User: How does a nanobody hold a surface where leucines and prolines sit right beside glutamines, an arginine and an aspartate? Greasy side chains suit the first group and hydrogen-bonding ones the second, and they are closely interleaved here. The target is a GNAT family N-acetyltransferase from Sphingomonas, possibly a single domain of it.
Target: MTIIDDRDNHGKMTHQDMKPDRITFRDECPADAAVIRRAHASHWRAPPGFDLPAALLAPLLDQQHRLQERHIAATHPGADRRMIITDGVAVGRICLNRDARPWQIVDFALVVDAQGLGIGRAVLNAVKDEAARAGAAILLEVARDNARAQAFYHRAGFGPAGGDSGTHFRLMWSIG
Starting nanobody: EVQLVESGGGLVQAGGSLRLSCVASGIDISDHLSAWYRQPPGNERDWVATILGEIIFYADSVKGRFTVSRDNAKNTLYLQMNSLEPEDTATYYCWDQKGNIWGQGTLVTVSS

A model of the two together, with the target as the first chain:
Amino acid sequence: MTIIDDRDNHGKMTHQDMKPDRITFRDECPADAAVIRRAHASHWRAPPGFDLPAALLAPLLDQQHRLQERHIAATHPGADRRMIITDGVAVGRICLNRDARPWQIVDFALVVDAQGLGIGRAVLNAVKDEAARAGAAILLEVARDNARAQAFYHRAGFGPAGGDSGTHFRLMWSIG
Amino acid sequence: EVQLVESGGGLVQAGGSLRLSCVASGIDISDHLSAWYRQPPGNERDWVATILGEIIFYADSVKGRFTVSRDNAKNTLYLQMNSLEPEDTATYYCWDQKGNIWGQGTLVTVSS
């Protein structure tokens, strides 16, 4: 499941050679759990008409994170779990399953403070460069009601992959 | 395709009990945040209960009378409603957060 929403990317000037910001990746480790939880919480969808006090919301967000981690571990055990680093600080995570073709972005999330700064696009470009060198297409799923993420991926050259579900579109990027 | 289908509604006397079911198909809801809602006749849809894994919340109006549970093997969410009151009369809906989808609803009528 993919939960990226980087709003700044659709309107940001993109003179790539003028931006010194570089992202790097490193392997996820247990100490990263707090950053990953914060990144997942930034994409929280409150139940309609549900006004939960903040003290009660934190356990829900923690439980949602734990269940998502178990799901990824069960369904994509070989996935490459990478922390997204900018300016020496971990700001999010991308999980990339490269065990089969196409490659699959399984999880892609940034903490709220890192959104709208072009980081999501930089990450996606780096992954596209890797996939191109490997001769691989990239598949992901995006929620049908997440128009901003859909627009983000379409601007990045992803198009319909077929096999959509009632809840998600399947999008694919390929060299060519 | 992806659906949530509620069932188990009907006519019941005040003080009675009903068990509602919400069967999901085309989507596995085991690890999803799910919720029950109700819409009394002529009124807005009100939140009833939320479940995520072991964590469950209830609206104050149903706490102690309603119980949410889940059978992951059947991909089904349940709402056990006890000590029903006429004000519990409503169409009951289930909702899945991840899919942002609703069932079509099942009518519960509690007679006084």

Model: Residues are numbered sequentially along each chain, not by an antibody scheme. Every statement about stronger or weaker binding rests on a computed score for a modelled interface; neither structures nor binding have been measured. In the starting model, the nanobody's CDR2 lies on target helices offering Leu56, Pro59, Leu60, Gln63, Gln64 and Leu67. Its CDR3 meets a target loop with Arg45, Pro47 and Pro48, and also reaches Asp145. The framework helps: the side chain of the nanobody's Tyr37 hydrogen-bonds to the backbone of target Pro48, and its Trp47 packs on target Phe50. This design is the first reference.

User: Take Asp31→Tyr/Leu52→Phe, one mutation in CDR1 and one in CDR2. What happens?

Model: This mutant underperforms the reference in silico. In the reference, both residues pack on target Leu67, and Leu52 also covers Leu60, Gln63 and Gln64. The mutant's modelled pose is too uncertain to show what replaces those contacts. Two bulky aromatic rings may crowd the helix, but the mutations came together, so neither can be blamed alone. The reference stays as it was.

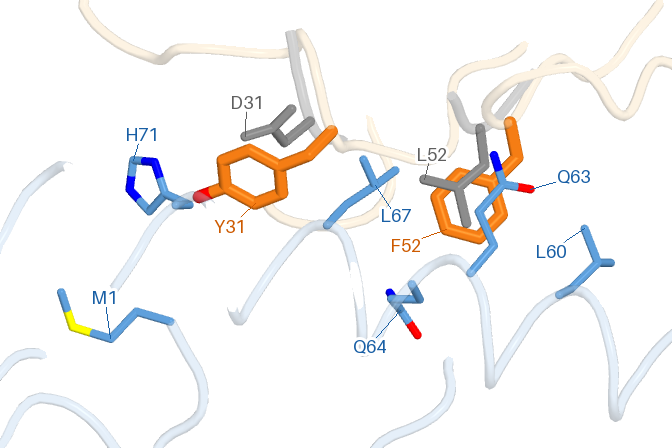
Close-up of Asp31→Tyr/Leu52→Phe, with the old side chains in gray, the new ones in orange and target residues, including Leu60, Gln63, Gln64 and Leu67, in blue. These views use one predicted model apiece and draw its polar contacts as dashes; some don't hold up in repeat predictions, and the text doesn't count them.

User: And Leu52→Glu by itself?

Model: Predicted binding is weaker. Leu52 packs on target Leu60, Gln63, Gln64 and Leu67, whereas no dependable contacts can be read for the glutamate. A likely reason is that a negative charge sits poorly beside the two target leucines. The reference is unchanged.

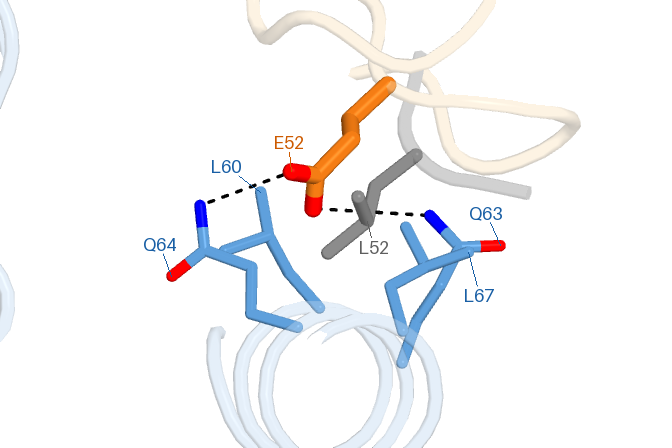
Close-up of Leu52→Glu with target residues Leu60, Gln63, Gln64 and Leu67.

User: What if the charge at that position is positive, as in Leu52→Arg?

Model: The mutant is predicted to destabilize the complex by a large margin. The leucine's packing on the target helix is the contact at stake, and the model offers no trustworthy placement for the arginine. Charge again looks like the problem, now with the opposite sign, though arginine is also much longer than leucine. Leu52 remains in the reference.

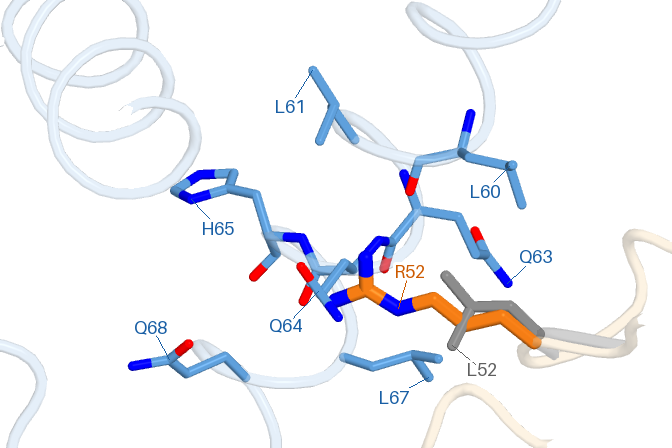
Close-up of Leu52→Arg, the variant laid onto the earlier design's pose, with target residues including Leu60, Gln63, Gln64 and Leu67.

User: Consider two tyrosines in CDR2: Thr50→Tyr/Gly53→Tyr.

Model: In silico, this double mutant falls far below the reference. Thr50 makes only slight contact with target Pro47 and Phe50, and Gly53 only grazes Gln63 and Leu67. The mutant's own contacts can't be resolved with confidence. Two large rings at once may need more room than the site has, but the pair doesn't show which one matters. Neither mutation is kept.

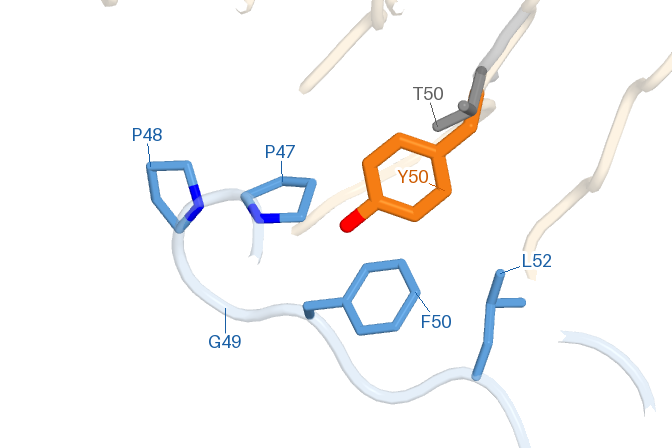
Close-up of the Thr50→Tyr part of the double mutant, with target residues Pro47, Pro48, Gly49, Phe50 and Leu52.

User: Next is Glu54→Asn/Gln97→Arg, which touches CDR2 and CDR3.

Model: Predicted binding is much weaker. Glu54 has little to lose, just a slight contact with target Gln63. Gln97 does far more: its backbone hydrogen-bonds to target Arg45, while its side chain packs on Arg45 and hydrogen-bonds to that residue's backbone and to Gln64. The mutant has no pose firm enough to compare. Placing an arginine near target Arg45 probably adds like-charge repulsion, although the pairing leaves the blame unproven. The reference carries on unaltered.

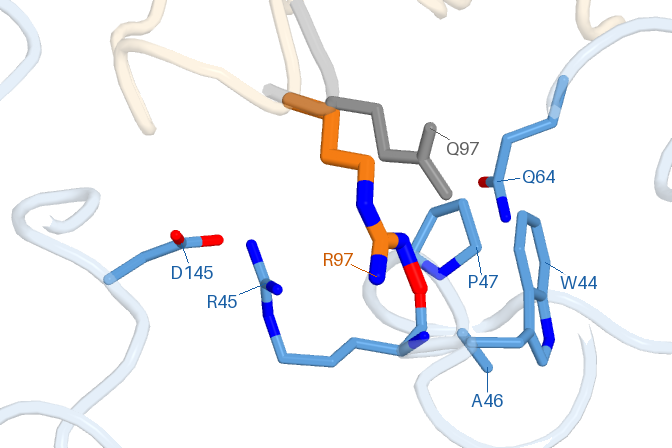
Close-up of the Gln97→Arg part of the double mutant, with target residues including Arg45, Pro47, Gln64 and Asp145.

User: Further along CDR3, how does Asn100→Thr fare?

Model: Far worse than the reference, according to the predictions. Asn100 packs on target Arg45 and hydrogen-bonds to Asp145; for threonine, the model gives no clear replacement. Threonine can still hydrogen-bond, but it is shorter and lacks the amide, which may leave Asp145 poorly served. Asn100 stays.

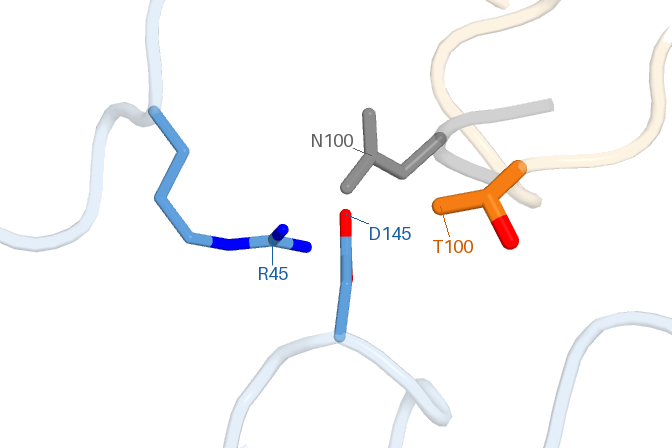
Close-up of Asn100→Thr with target residues Arg45 and Asp145.

User: Back to position 52, with the largest aromatic: Leu52→Trp.

Model: This mutant is predicted to destabilize the complex strongly. The leucine's contacts with target Leu60, Gln63, Gln64 and Leu67 have no confidently modelled successor. Tryptophan is greasy enough for the leucines, so sheer size is the likelier obstacle. The reference keeps its leucine.

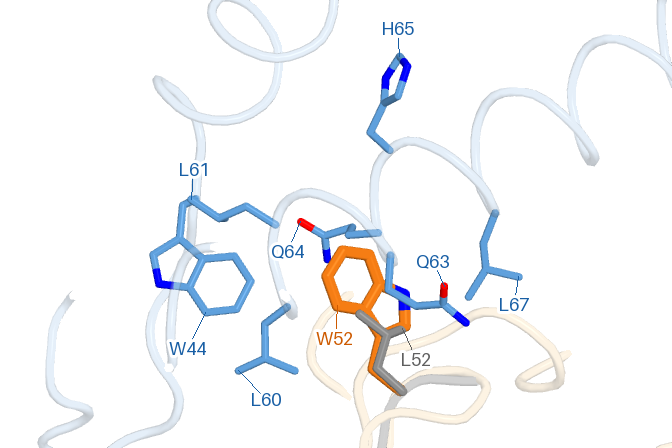
Close-up of Leu52→Trp, the variant laid onto the earlier design's pose, with target residues including Leu60, Gln63, Gln64 and Leu67.

User: Glu54→Asp only shortens a side chain in CDR2. Does that matter?

Model: Hardly: the mutant and the reference are predicted to bind about equally well. Both side chains make the same slight contact with target Gln63, and both carry a negative charge, which probably explains the tie. The mutation isn't carried forward.

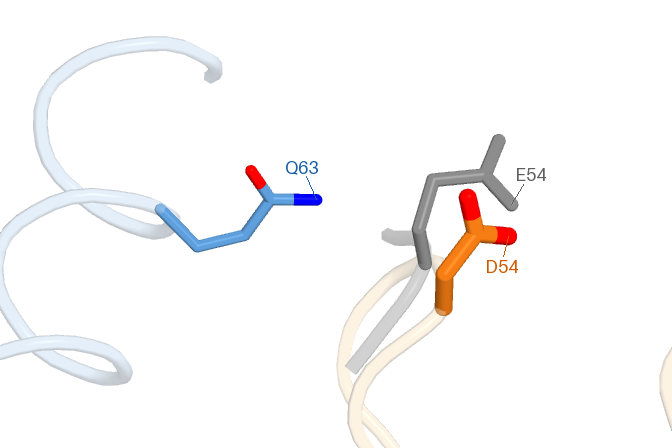
Close-up of Glu54→Asp with target residue Gln63.

User: What about Ile55→Asp, also in CDR2?

Model: A large loss in predicted binding. Ile55 packs on target Pro59, Leu60 and Gln63, and the aspartate's position can't be modelled with any certainty. Swapping a greasy side chain for a charged one beside a proline and a leucine is the probable cause. Ile55 is retained.

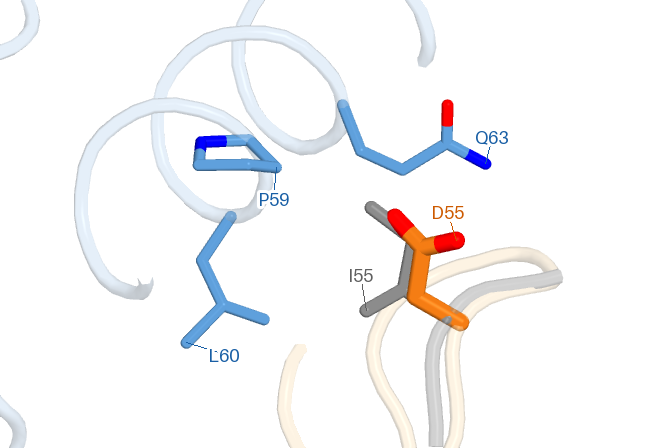
Close-up of Ile55→Asp, the variant laid onto the earlier design's pose, with target residues Pro59, Leu60 and Gln63.

User: Now Gly53→Gln, giving a side chain to a CDR2 residue that has none.

Model: The mutant outperforms the reference in silico and becomes the new reference. Where Gly53 only brushes target Gln63 and Leu67, Gln53 hydrogen-bonds to Gln63 and packs on Leu67. Its mix of polar amide and short carbon chain plausibly suits both neighbors. Elsewhere, the nanobody's Leu33 gains packing on target Leu60, while Asn100 loses its packing on Arg45 and Trp102 loses Pro48.

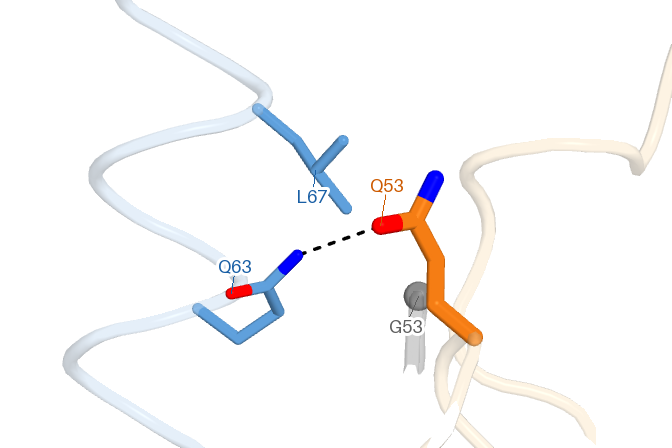
Close-up of Gly53→Gln with target residues Gln63 and Leu67.

User: With Gln53 in place, try Ile27→Gln in CDR1.

Model: Predicted binding drops below the reference. Ile27 makes a marginal contact with target Thr167, and Gln27 makes no lasting one. So small a change in contacts doesn't really account for the loss, and the cause stays open. Ile27 remains.

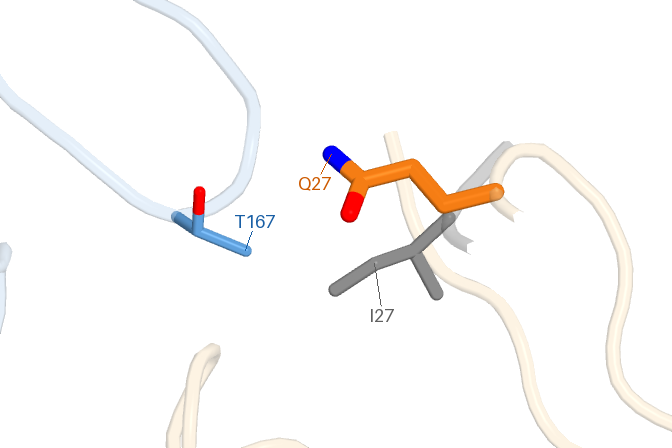
Close-up of Ile27→Gln with target residue Thr167.

User: Leu33→Tyr, in the same loop?

Model: It underperforms the reference heavily in silico. Leu33 packs on target Leu60, but the tyrosine has no settled position in the model. A larger, more polar side chain may not fit where leucine does. The reference is not updated.

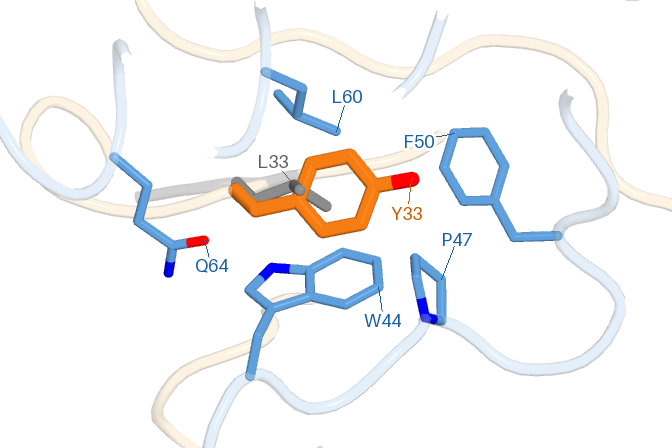
Close-up of Leu33→Tyr with target residues including Trp44, Pro47, Phe50 and Leu60.

User: Then a pair from CDR1 and CDR3, Ser34→Met/Trp95→Tyr.

Model: This mutant is predicted to stabilize the complex, and both mutations enter the reference. Residue 34 has no steady target contact either before or after. At 95, tyrosine packs on target Pro47 and Pro48 just as tryptophan did. Nearby, the nanobody's Gln97 gains packing on Pro47, and Trp102 packs on Pro48 once more. That added packing may help, but the contacts can't divide the credit between the two mutations.

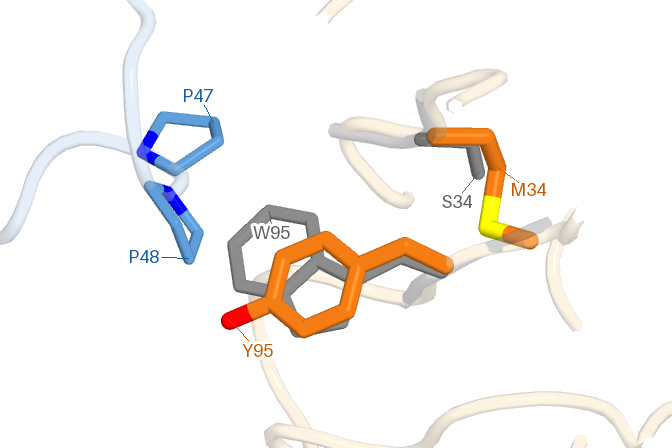
Close-up of Ser34→Met/Trp95→Tyr with target residues Pro47 and Pro48.

User: How does Asp31→Met/Leu33→Pro in CDR1 compare with that?

Model: Its predicted binding is far weaker. Asp31 packs on target Leu67 and Leu33 on Leu60; the mutant yields no contacts that can be trusted. Proline's rigid ring could disturb the loop, but methionine arrived with it, so the cause isn't isolated. Both original residues stay.

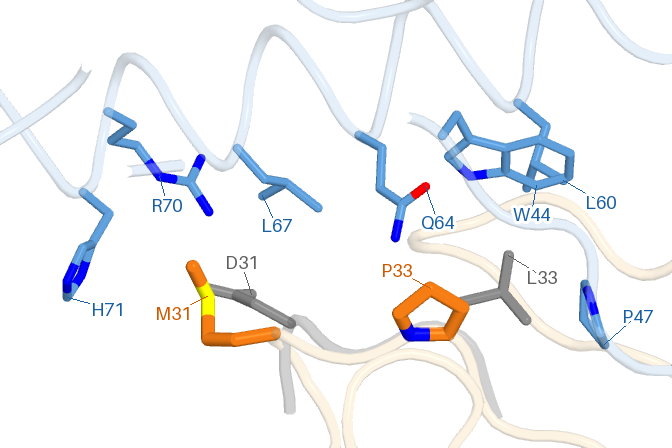
Close-up of Asp31→Met/Leu33→Pro, the variant laid onto the earlier design's pose, with target residues including Leu60, Gln64 and Leu67.

User: Ile56→Thr in CDR2 is a greasy-to-polar change. Its effect?

Model: Essentially none: the predictions put the mutant level with the reference. Neither side chain keeps a steady contact with the target, which fits the flat result. The reference retains Ile56.

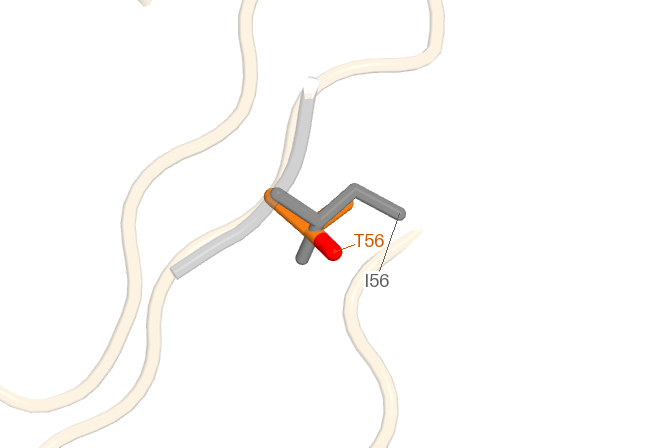
Close-up of Ile56→Thr, with no target residue close enough to be drawn.

User: And Asp31→Asn/Gln97→Gly, across CDR1 and CDR3?

Model: The complex is predicted to be strongly destabilized. Asp31 packs on target Leu67. The side chain of Gln97 hydrogen-bonds to the backbone of Arg45 and to Gln64, and packs on Pro47. No convincing pose emerges for the mutant. Glycine has no side chain to make such contacts, a plausible reason for the loss, though Asp31→Asn could contribute. Neither is adopted.

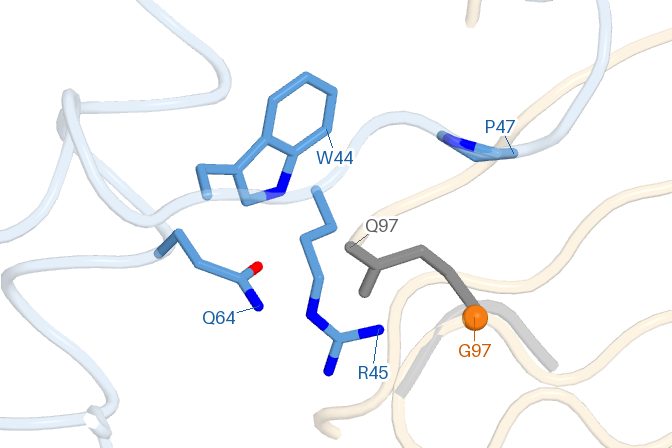
Close-up of the Gln97→Gly part of the double mutant, with target residues Trp44, Arg45, Pro47 and Gln64.

User: Position 52 once more, this time small and polar: Leu52→Ser.

Model: Predicted binding is stronger, and Ser52 joins the reference. The leucine's packing on target Leu60, Gln63, Gln64 and Leu67 gives way to hydrogen bonds: one from the serine's backbone to Gln63, and others to Gln63 and Gln64. A small, uncharged polar residue probably suits the two glutamines without the bulk or charge of the other replacements, although those were judged against an earlier reference. The nanobody's Val2 also gains packing on target Gly166, and Ile55 on Pro59. In exchange, Gln97 loses its hydrogen bond to Gln64, and Trp102 its packing on Pro48.

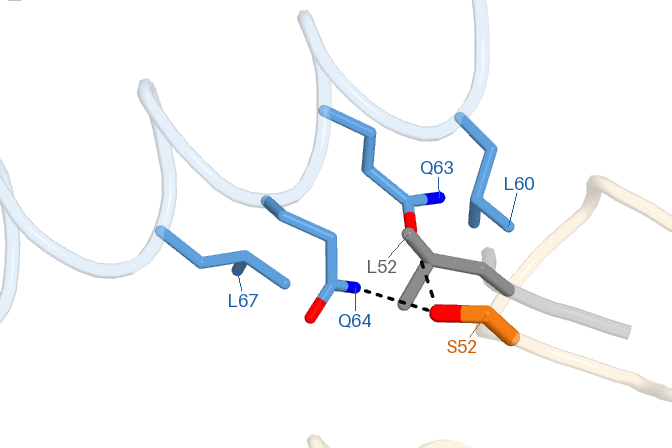
Close-up of Leu52→Ser with target residues Leu60, Gln63, Gln64 and Leu67.

User: What does Thr50→Glu do to this version?

Model: It is predicted to weaken binding severely. Thr50 packs on target Phe50, while the glutamate can't be placed with confidence. A charged side chain next to an aromatic ring is a likely mismatch. Thr50 stays.

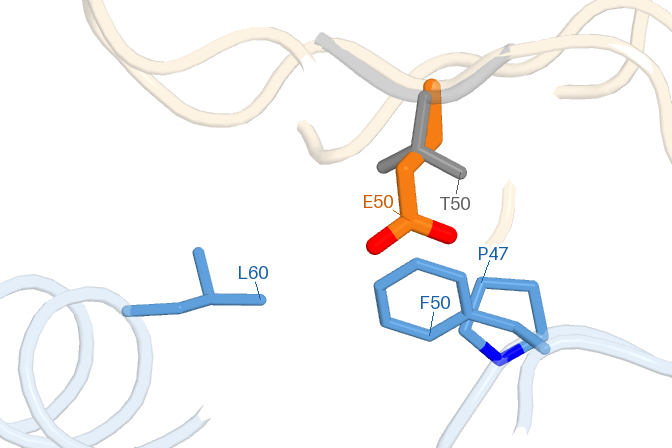
Close-up of Thr50→Glu, the variant laid onto the earlier design's pose, with target residues Pro47, Phe50 and Leu60.

User: Which design is the overall best, then?

Model: It is the reference carrying Gly53→Gln, Ser34→Met/Trp95→Tyr and Leu52→Ser, predicted to bind far more strongly than the starting nanobody.
Final nanobody: EVQLVESGGGLVQAGGSLRLSCVASGIDISDHLMAWYRQPPGNERDWVATISQEIIFYADSVKGRFTVSRDNAKNTLYLQMNSLEPEDTATYYCYDQKGNIWGQGTLVTVSS

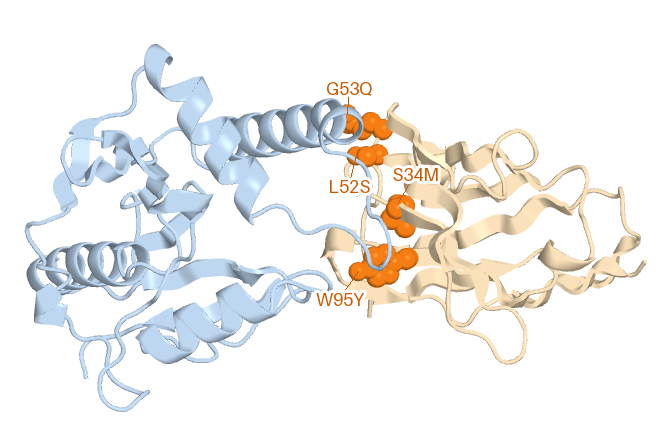
The whole final complex, with the target in pale blue, the nanobody in pale orange and the side chains that differ from the start as orange spheres.

User: What does this target want from a binder?

Model: The predictions favor sorting the polar from the greasy, position by position. Facing target Gln63 and Gln64, nanobody residue 52 does best as a small, uncharged hydrogen-bonder; glutamate, arginine and tryptophan each lose there, as does phenylalanine in a pair. Next to it, glutamine at 53 beats glycine, and in the final model it packs on target Leu67.

Greasy side chains belong at 55, against Pro59 and Leu60, and at 33, against Pro47 and Leu60. Aspartate fails at 55 and tyrosine at 33. Phe57 and Trp47 pack on target Phe50, and Tyr37 hydrogen-bonds to the backbone of Pro48, but these three were never varied. Position 50, also against Phe50, favors a modest threonine: glutamate fails there, and tyrosine fails in a pair.

In CDR3, tyrosine at 95 serves the two prolines, though its gain came jointly with Met34. Gln97, held to the backbone of Arg45, is best kept, with the caution that both its replacements were tested in pairs. Asn100, beside Asp145, is clearly preferred to threonine. Positions 54 and 56 tolerate the mild changes tried singly, to aspartate and threonine. Above all, the predictions advise against charge beside the leucines, prolines and Phe50, and against large aromatics at position 52.